# Shaping a Helical Binder to the Helical Face of a RelE/ParE Toxin

The target surface in this tutorial is built from helices. Its middle is greasy, lined with leucine, isoleucine and alanine, and its edges carry charge: acidic residues at more than one point and an arginine toward one end. The protein is a RelE/ParE family toxin from Sphingomonadaceae, of the type II toxin-antitoxin class, in which a partner protein normally holds the toxin in check. The binder is a small helical protein of 84 residues that lays its first two helices across this surface.

Nothing here was measured at the bench: the structures and every effect on binding are the output of a structure prediction model.

Target sequence: MKLEFAAEAEADLEAIAAFIARDSLQQALRFIAELREACESLTTFPRRFPVAHQDKRGEVRKALYGNYLIFFKIEEETIYVIHILHGATDYEVRFPAP

Starting binder sequence: DEAKLRKEVEELIDFIFEVMKNPSYSPETAATLESIAAKLLARRLKNDNPDLLRLVARYFKRLYDRTGDEVFYKVYKILEAALA

Co-folded model of the target and the binder:
């Protein structure tokens, strides 16, 4: 399976890095590496992760890493990461109930 | 202050080189880290020292011209975009 990131998820990674970098550049960049690796692991047995939302285009699943949630879809041979948000974020406004 | 800024800039540049040298990162992870480090560098310099930002961008362009390594061109383009 391939791993791809939506533009929004790439922007989420940049925002996370900028937020942590206020305290430590090294910690920010290390954590981004950890998040990227966690996303890579989604390509193995991805349906074990619970469905968080269902919209017109299909199921959105979530995987936890630290205090962050990785939101992704499975489309054929591709894991498509659509958002990476802090667990305290009100993500329901981003993914309204069907 | 200027000394703190220069130290932070050197740390980000050193990080880019360390990512390029580290075989433990997948190519995709390395690309992500390189891009984010360049964007943090641009953000740090854009308003505080645009002359230094210009100098660092030129430095990476020269590295690309000398080596052909596309990572340096990517970093250069990110820094150049911040100067617009």
């Amino acid at each position: 399976m391939k791993l791809e990131f939506a533009a929004e998820a790439e922007a989420d990674l940049e925002a996370i890095a900028a937020f942590i970098a206020r305290d430590s550049l090294q910690q920010a960049l290390r954590f981004i590496a950890e998040l990227r690796e966690a996303c890579e692991s989604l390509t193995t047995f991805p349906r074990r992760f619970p469905v968080a939302h269902q919209d017109k285009r299909g199921e959105v699943r979530k995987a936890l890493y630290g205090n962050y949630l990785i939101f992704f879809k499975i489309e054929e041979e591709t894991i498509y990461v659509i958002h990476i948000l802090h667990g305290a974020t009100d993500y329901e406004v981003r993914f309204p109930a069907p | 202050d200027e000394a703190k800024l220069r130290k932070e800039v050197e740390e980000l540049i050193d990080f880019i080189f360390e990512v390029m040298k580290n075989p433990s990162y997948s190519p995709e992870t390395a690309a992500t880290l390189e891009s984010i480090a360049a964007k943090l560098l641009a953000r740090r310099l854009k308003n505080d020292n645009p002359d230094l930002l210009r100098l660092v961008a030129r430095y990476f362009k020269r590295l690309y011209d000398r080596t052909g390594d596309e990572v340096f061109y990517k970093v250069y383009k990110i820094l150049e975009a911040a100067l617009a």

The target's contact residues include Leu13, Glu14, Ala17, Ala18, Ala21, Leu25, Leu29, Ile32, Ala33, Arg36 and Glu40. In the starting model, the binder's helix 1 brings Leu12 to Leu25 and Phe15 to Leu29. Its helix 2 supplies most of the rest: Leu33, Ile36, Ala37 and Leu40 cover the greasy middle, Lys39 pairs with Glu14, and Thr29 and Thr32 meet Arg36. This design is the first baseline. Each variant below is compared with the baseline of the moment, which changes only when a variant is favored over it.

## Helix 1 and the arginine end

The first variant carries two substitutions, F15W and T29W. In the baseline, Phe15 on helix 1 lies against the target's Leu29, and Thr29 on helix 2 rests on Arg36. The pair is disfavored by the calculation, and the baseline stands. The model no longer settles on a reliable placement for either tryptophan, so there are no new contacts to read. Two much bulkier side chains may simply be hard to fit here, though the pair cannot show which one matters more.

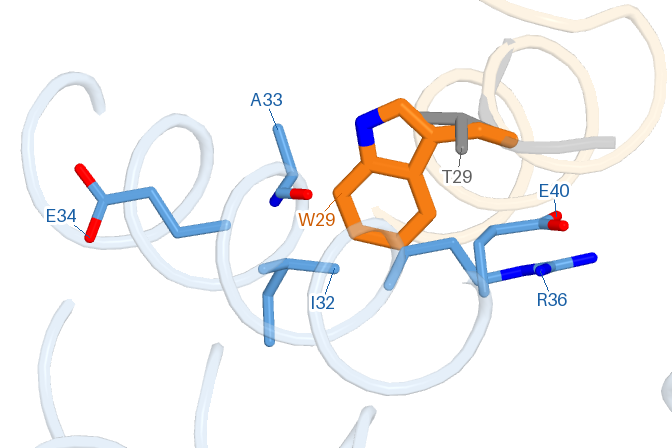
Close-up of T29W laid onto the earlier design's pose, with the old side chain in gray, the new one in orange and the target's Ile32, Ala33, Glu34, Arg36 and Glu40 in blue. Only one of the repeated predictions is pictured each time, with dashes for its possible hydrogen bonds; the description keeps to bonds found in a majority of the models.

## The lysine pair and the alanine patch

The next variant combines K39P and L40F on helix 2. Lys39 forms a salt bridge with the target's Glu14, while its neighbor Leu40 packs against Ala18, Ala21 and Leu29. This combination is strongly disfavored by the calculation and is dropped. The binding pose itself becomes uncertain. Proline cannot supply the positive charge that Glu14 had, and it is a poor residue for the middle of a helix, which is a likely part of the trouble; the share due to phenylalanine is unknown.

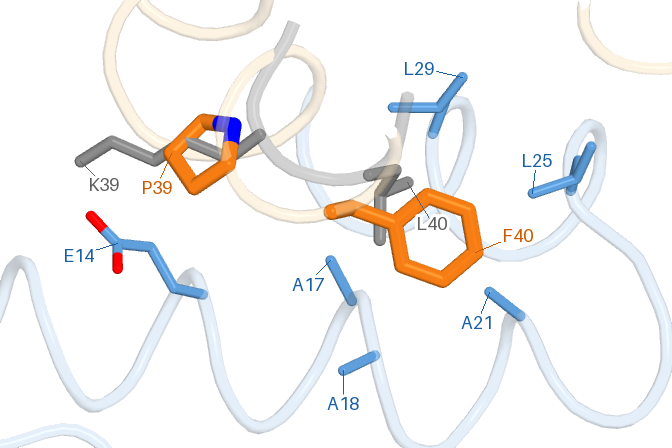
Close-up of L40F and K39P laid onto the earlier design's pose, with the target's Glu14, Ala17, Ala18, Ala21, Leu25 and Leu29.

E28H and L33H come together in the following variant. Glu28 sits near the target's Glu40, two like charges side by side, and Leu33 is buried against Ile32 and Ala33. The calculation strongly disfavors the double change, so neither histidine is kept. No dependable pose remains. A plausible reason is that histidine, a polar side chain, is a poor substitute for leucine against a greasy patch.

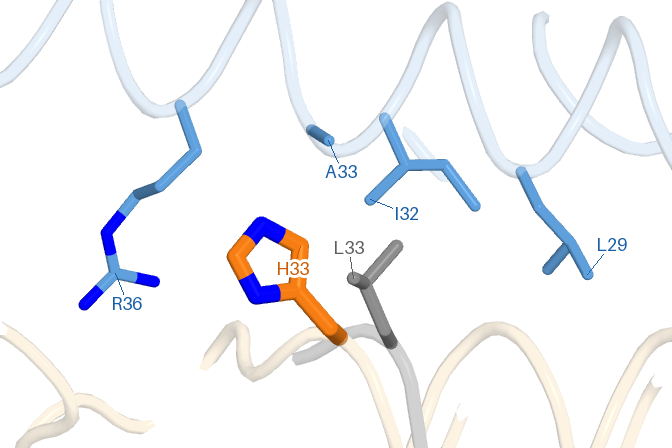
Close-up of L33H with the target's Leu29, Ile32, Ala33 and Arg36.

A single substitution, R43E, tests a position further along helix 2, where Arg43 only grazes the target's Ala18. Reversing its charge is neither favored nor disfavored by the calculation, and the baseline keeps its arginine. Glu43 makes no lasting contact with the target. With so little touching before, there is probably little to lose.

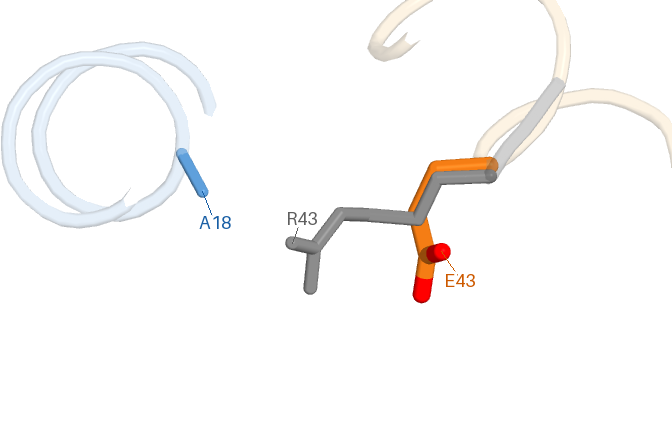
Close-up of R43E with the target's Ala18.

## The threonine facing Arg36

T32E is paired with K39H. Thr32 both packs on the target's Arg36 and hydrogen-bonds to it; Lys39 holds its salt bridge to Glu14. Strongly disfavored by the calculation, this variant is set aside. Once more the model offers no trustworthy pose. An acid at position 32 might have been expected to suit Arg36, so charge at that end does not explain the result. Weakening the pairing with Glu14 is one candidate, but the two effects cannot be separated.

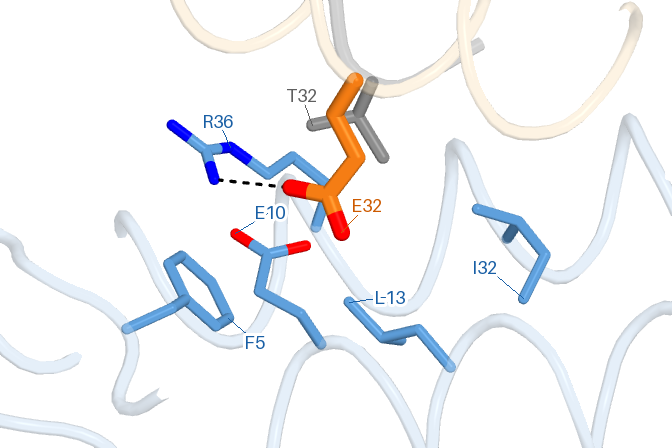
Close-up of T32E with the target's Phe5, Glu10, Leu13, Ile32 and Arg36.

Another variant joins T32I to A30K. Thr32 has the same two interactions with Arg36 as before, and Ala30 has no steady contact with the target. The calculation disfavors this one too, and threonine stays. Ile32 of the binder now packs on the target's Phe5 and Arg36, and Leu12 adds Leu29, but Leu40 lets go of Ala21. Lys30 still touches nothing. The likely cost is the hydrogen bond to Arg36, which isoleucine's side chain cannot make.

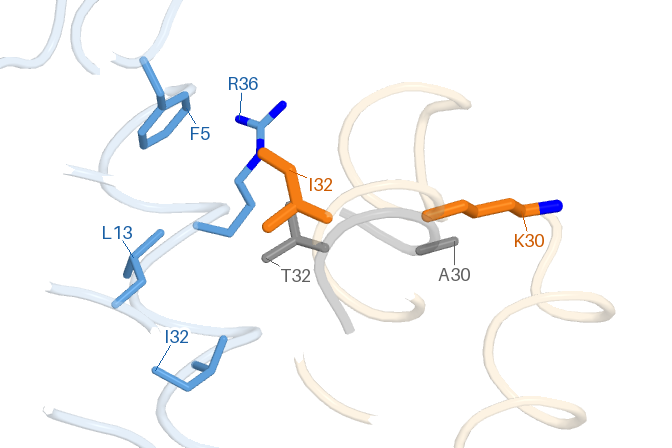
Close-up of T32I and A30K with the target's Phe5, Leu13, Ile32 and Arg36.

## The greasy center

Ile36 sits in the middle of helix 2, against the target's Leu13 and Ile32. The variant here is I36M with R43Y, the latter replacing the arginine that grazes Ala18. It is disfavored by the calculation, and both original residues remain. Yet Met36 touches more of the target than isoleucine did: Leu13, Glu14, Ala17 and Leu29. Arg44 also gains a hydrogen bond to the backbone of Ala21, while Leu40 loses Ala18 and Tyr43 finds no steady partner. The contact list alone does not account for the verdict.

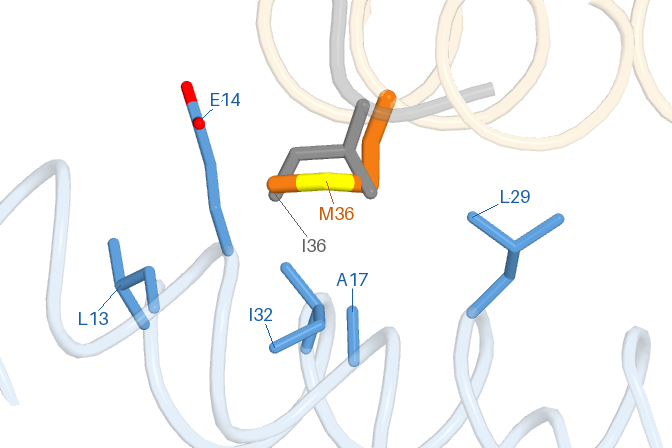
Close-up of I36M with the target's Leu13, Glu14, Ala17, Leu29 and Ile32.

F15S and A37R act on two residues that share a partner, since Phe15 and Ala37 both pack on the target's Leu29. Together they are strongly disfavored by the calculation, leaving the baseline unchanged. The model loses confidence in the pose. Serine and arginine are both polar, and placing them around a leucine probably spoils a greasy contact, although the blame cannot be divided.

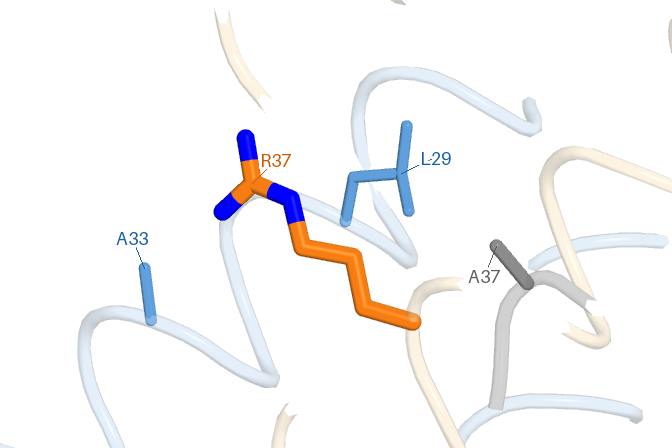
Close-up of A37R with the target's Leu29 and Ala33.

I36T stands alone, which makes it easier to read. The residue it replaces packs on the target's Leu13 and Ile32. For this one change the calculation returns a strongly disfavored result, and isoleucine is retained. No confident placement survives. Threonine is smaller and more polar than isoleucine, a likely handicap in such greasy surroundings.

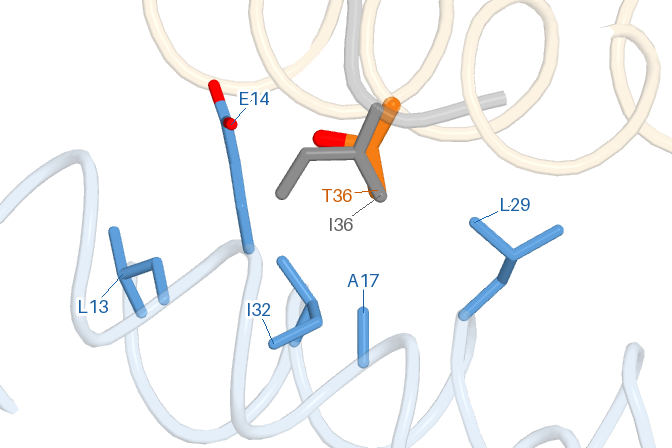
Close-up of I36T with the target's Leu13, Glu14, Ala17, Leu29 and Ile32.

## The charged rim near Glu40

E28A removes the binder's acid that lies close to the target's Glu40. The calculation neither favors nor disfavors it, and Glu28 stays in the baseline. Ala28 makes only slight contact with Arg36. Relieving the like-charge approach might have been expected to help, but the glutamate's proximity to Glu40 seems to cost little in this model.

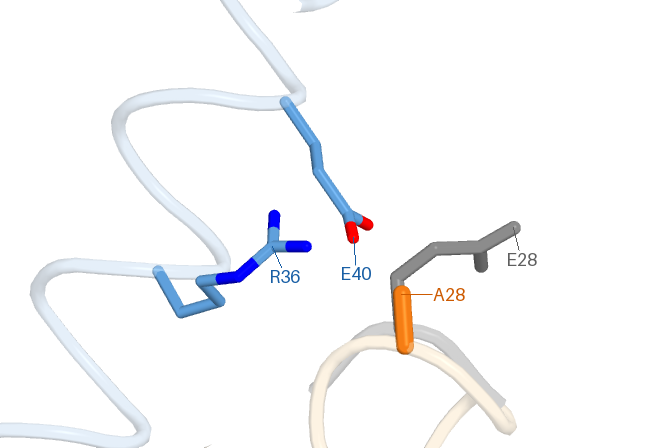
Close-up of E28A with the target's Arg36 and Glu40.

A second look at position 28 pairs E28R with F15Y. Glu28 still faces Glu40, and Phe15 still packs on Leu29. This variant is disfavored by the calculation and goes no further. That is surprising, because Arg28 gains a salt bridge with the target's Glu4, packing on Leu3 and a hydrogen bond to that residue's backbone, while the binder's own backbone at position 28 hydrogen-bonds to Arg36. Tyr15 keeps Leu29, but Leu40 loses Ala21. These contacts do not explain the outcome; they show that more interactions need not mean better predicted binding.

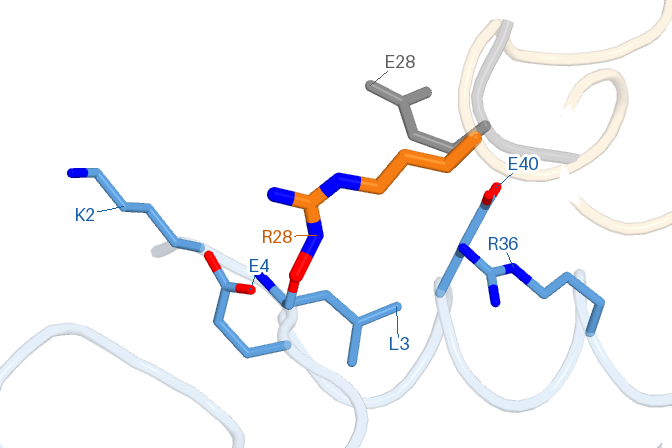
Close-up of E28R with the target's Lys2, Leu3, Glu4, Arg36 and Glu40.

With E28Q, the same glutamate gives way to a neutral residue of similar size. Again the calculation sees no real difference, and the baseline is kept. The backbone at Gln28 hydrogen-bonds to the target's Arg36. Like alanine, glutamine removes the charge without a predicted gain, which suggests that the charge matters little here.

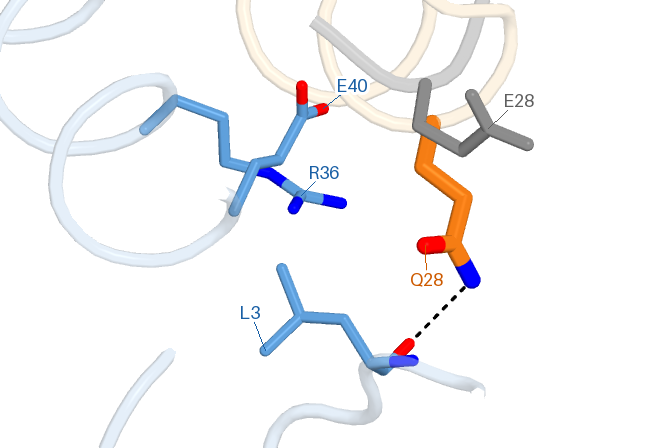
Close-up of E28Q with the target's Leu3, Arg36 and Glu40.

## Side-chain size on both helices

F15V and I36V trim one side chain on each helix. Phe15 packs on the target's Leu29, and Ile36 on Leu13 and Ile32. The pair is favored by the calculation, so both valines are carried forward in a new baseline. Val15 reaches Leu25 as well as Leu29, and Leu33 adds Leu29. Against that, Val36 only brushes Ala17, Leu29 and Ile32, and Leu40 loses Ala21 and Leu29. Less bulk at position 15 may allow a better fit, but the pair does not isolate either change.

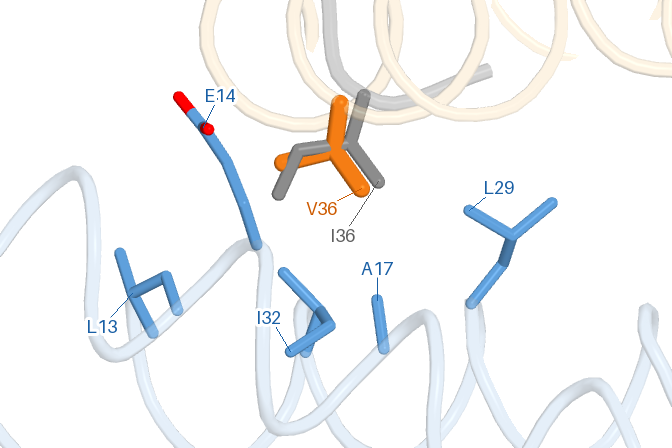
Close-up of I36V with the target's Leu13, Glu14, Ala17, Leu29 and Ile32.

On this new baseline, E28R returns, now alongside K39Y. Glu28 lightly touches the target's Arg36 and Glu40, and Lys39 keeps its salt bridge to Glu14. The calculation disfavors the variant, and it is not adopted. Arg28 now packs against Arg36, placing two positive charges close together. Tyr39 still rests on Glu14 but cannot form the salt bridge, and Val15 loses Leu25. Either charge effect could contribute.

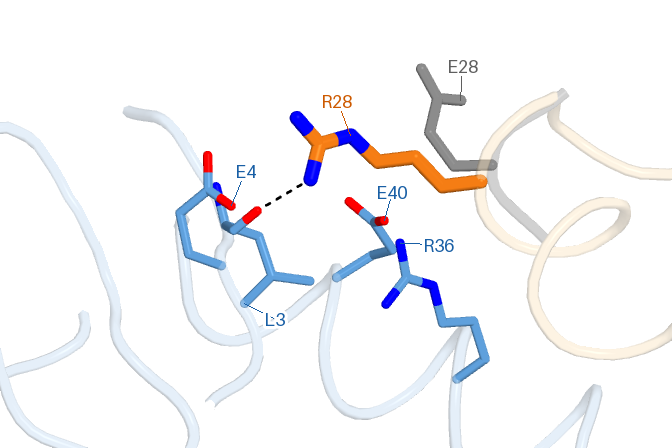
Close-up of E28R with the target's Leu3, Glu4, Arg36 and Glu40.

E28S and L33V come next. Glu28 has the same light contacts, and Leu33 packs on the target's Leu29, Ile32 and Ala33. Despite several new interactions, the outcome is disfavored by the calculation, and the baseline holds. Ser28 hydrogen-bonds to Arg36 and Glu40, Ser26 hydrogen-bonds to Glu37, Thr29 packs on Glu37, and Val36 packs on Leu29. However, Val33 gives up Ile32, Val15 loses Leu25, and Arg43 loses Ala18. The smaller side chain at position 33 probably fills the greasy patch less well.

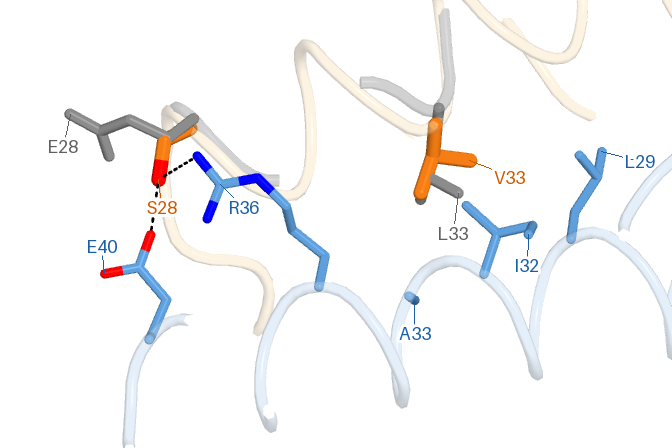
Close-up of L33V and E28S with the target's Leu29, Ile32, Ala33, Arg36 and Glu40.

L12A and V75I form another pair. Leu12 on helix 1 packs on the target's Leu25; Val75, on helix 4, has no steady contact with the target. This variant is favored by the calculation, and both substitutions enter the baseline. Ala12 barely meets Leu25, and Ile75 still touches nothing on the target. Val36 and Ala37 now pack on Leu29, though Arg43 loses Ala18. A smaller residue at 12 may let helix 2 sit closer, but a contribution from position 75 cannot be excluded.

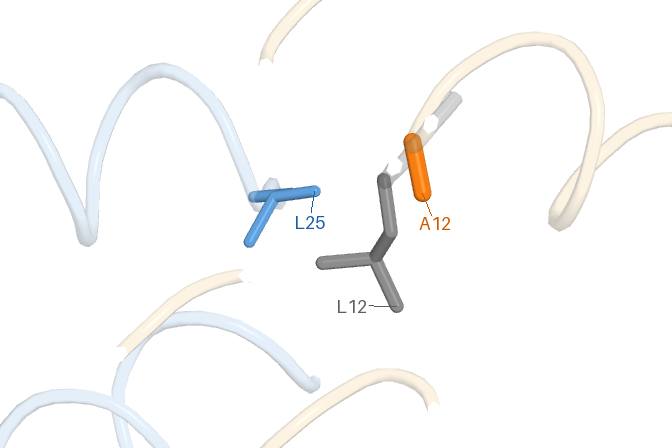
Close-up of L12A with the target's Leu25.

V36I puts isoleucine back at the center of helix 2, with Ala12 and Val15 now on helix 1. The valine it replaces packs on the target's Leu29. Alone, the substitution is favored by the calculation, and Ile36 joins the baseline. It packs on Leu13, Glu14, Leu29 and Ile32. The larger greasy side chain likely covers more of the greasy center.

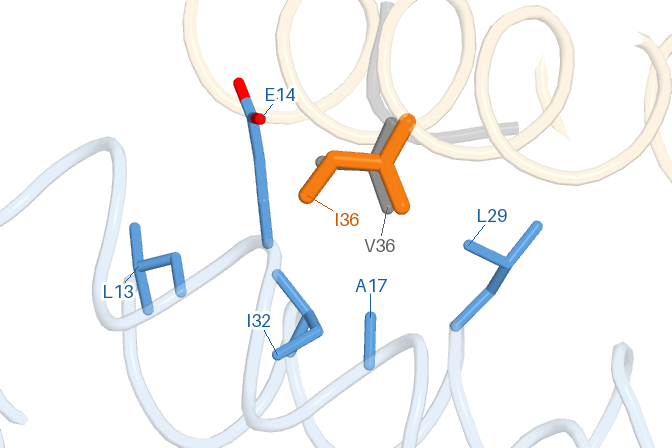
Close-up of V36I with the target's Leu13, Glu14, Ala17, Leu29 and Ile32.

## Away from the contact

R44Q on helix 2 and L55S on helix 3 change residues that have no steady contact with the target. The calculation shows no meaningful preference, so the baseline remains as it is. Neither Gln44 nor Ser55 gains a contact, which fits the flat result.

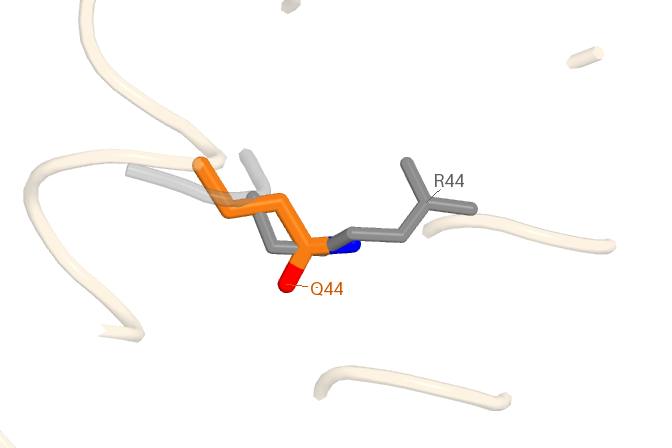
Close-up of R44Q, with no target residue close enough to be drawn.

## The resulting design

The best design overall is the baseline after V36I. It differs from the start by L12A, F15V and V75I, and is strongly favored over it by the calculation, with a confident predicted interface.

Final binder sequence: DEAKLRKEVEEAIDVIFEVMKNPSYSPETAATLESIAAKLLARRLKNDNPDLLRLVARYFKRLYDRTGDEVFYKIYKILEAALA

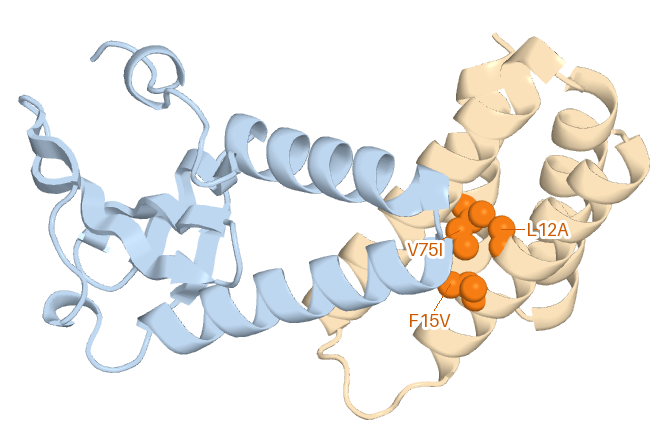
The whole final complex, with the target in pale blue, the binder in pale orange and the side chains that differ from the start as orange spheres.

## What this target wants from a binder

The predictions favor a greasy core on helix 2. Position 36 wants isoleucine: threonine alone is strongly disfavored, and isoleucine beats valine once helix 1 is slimmer. Leucine at 33 and 40 covers the target's leucine, isoleucine and alanine residues, and no replacement tried at either position is favored, though each was tested only in a pair.

Around that core, the predictions favor matched polar contacts. Lys39 answers the target's Glu14, and every variant that removes it is disfavored, always with a second change present. Thr32, and in the final model Thr29, both pack on and hydrogen-bond to Arg36; their replacements also fare poorly, again only in pairs.

On helix 1, the predictions lean toward modest size: valine at 15 and alanine at 12, both found in favored pairs. Tryptophan, tyrosine and serine at 15 all appear in disfavored ones. Position 28 is tolerant of alanine or glutamine, but arginine there brings no predicted benefit in either pairing.

What to avoid, on this evidence, is polarity in the greasy center, loss of the lysine facing Glu14, and counting contacts as if each were a gain.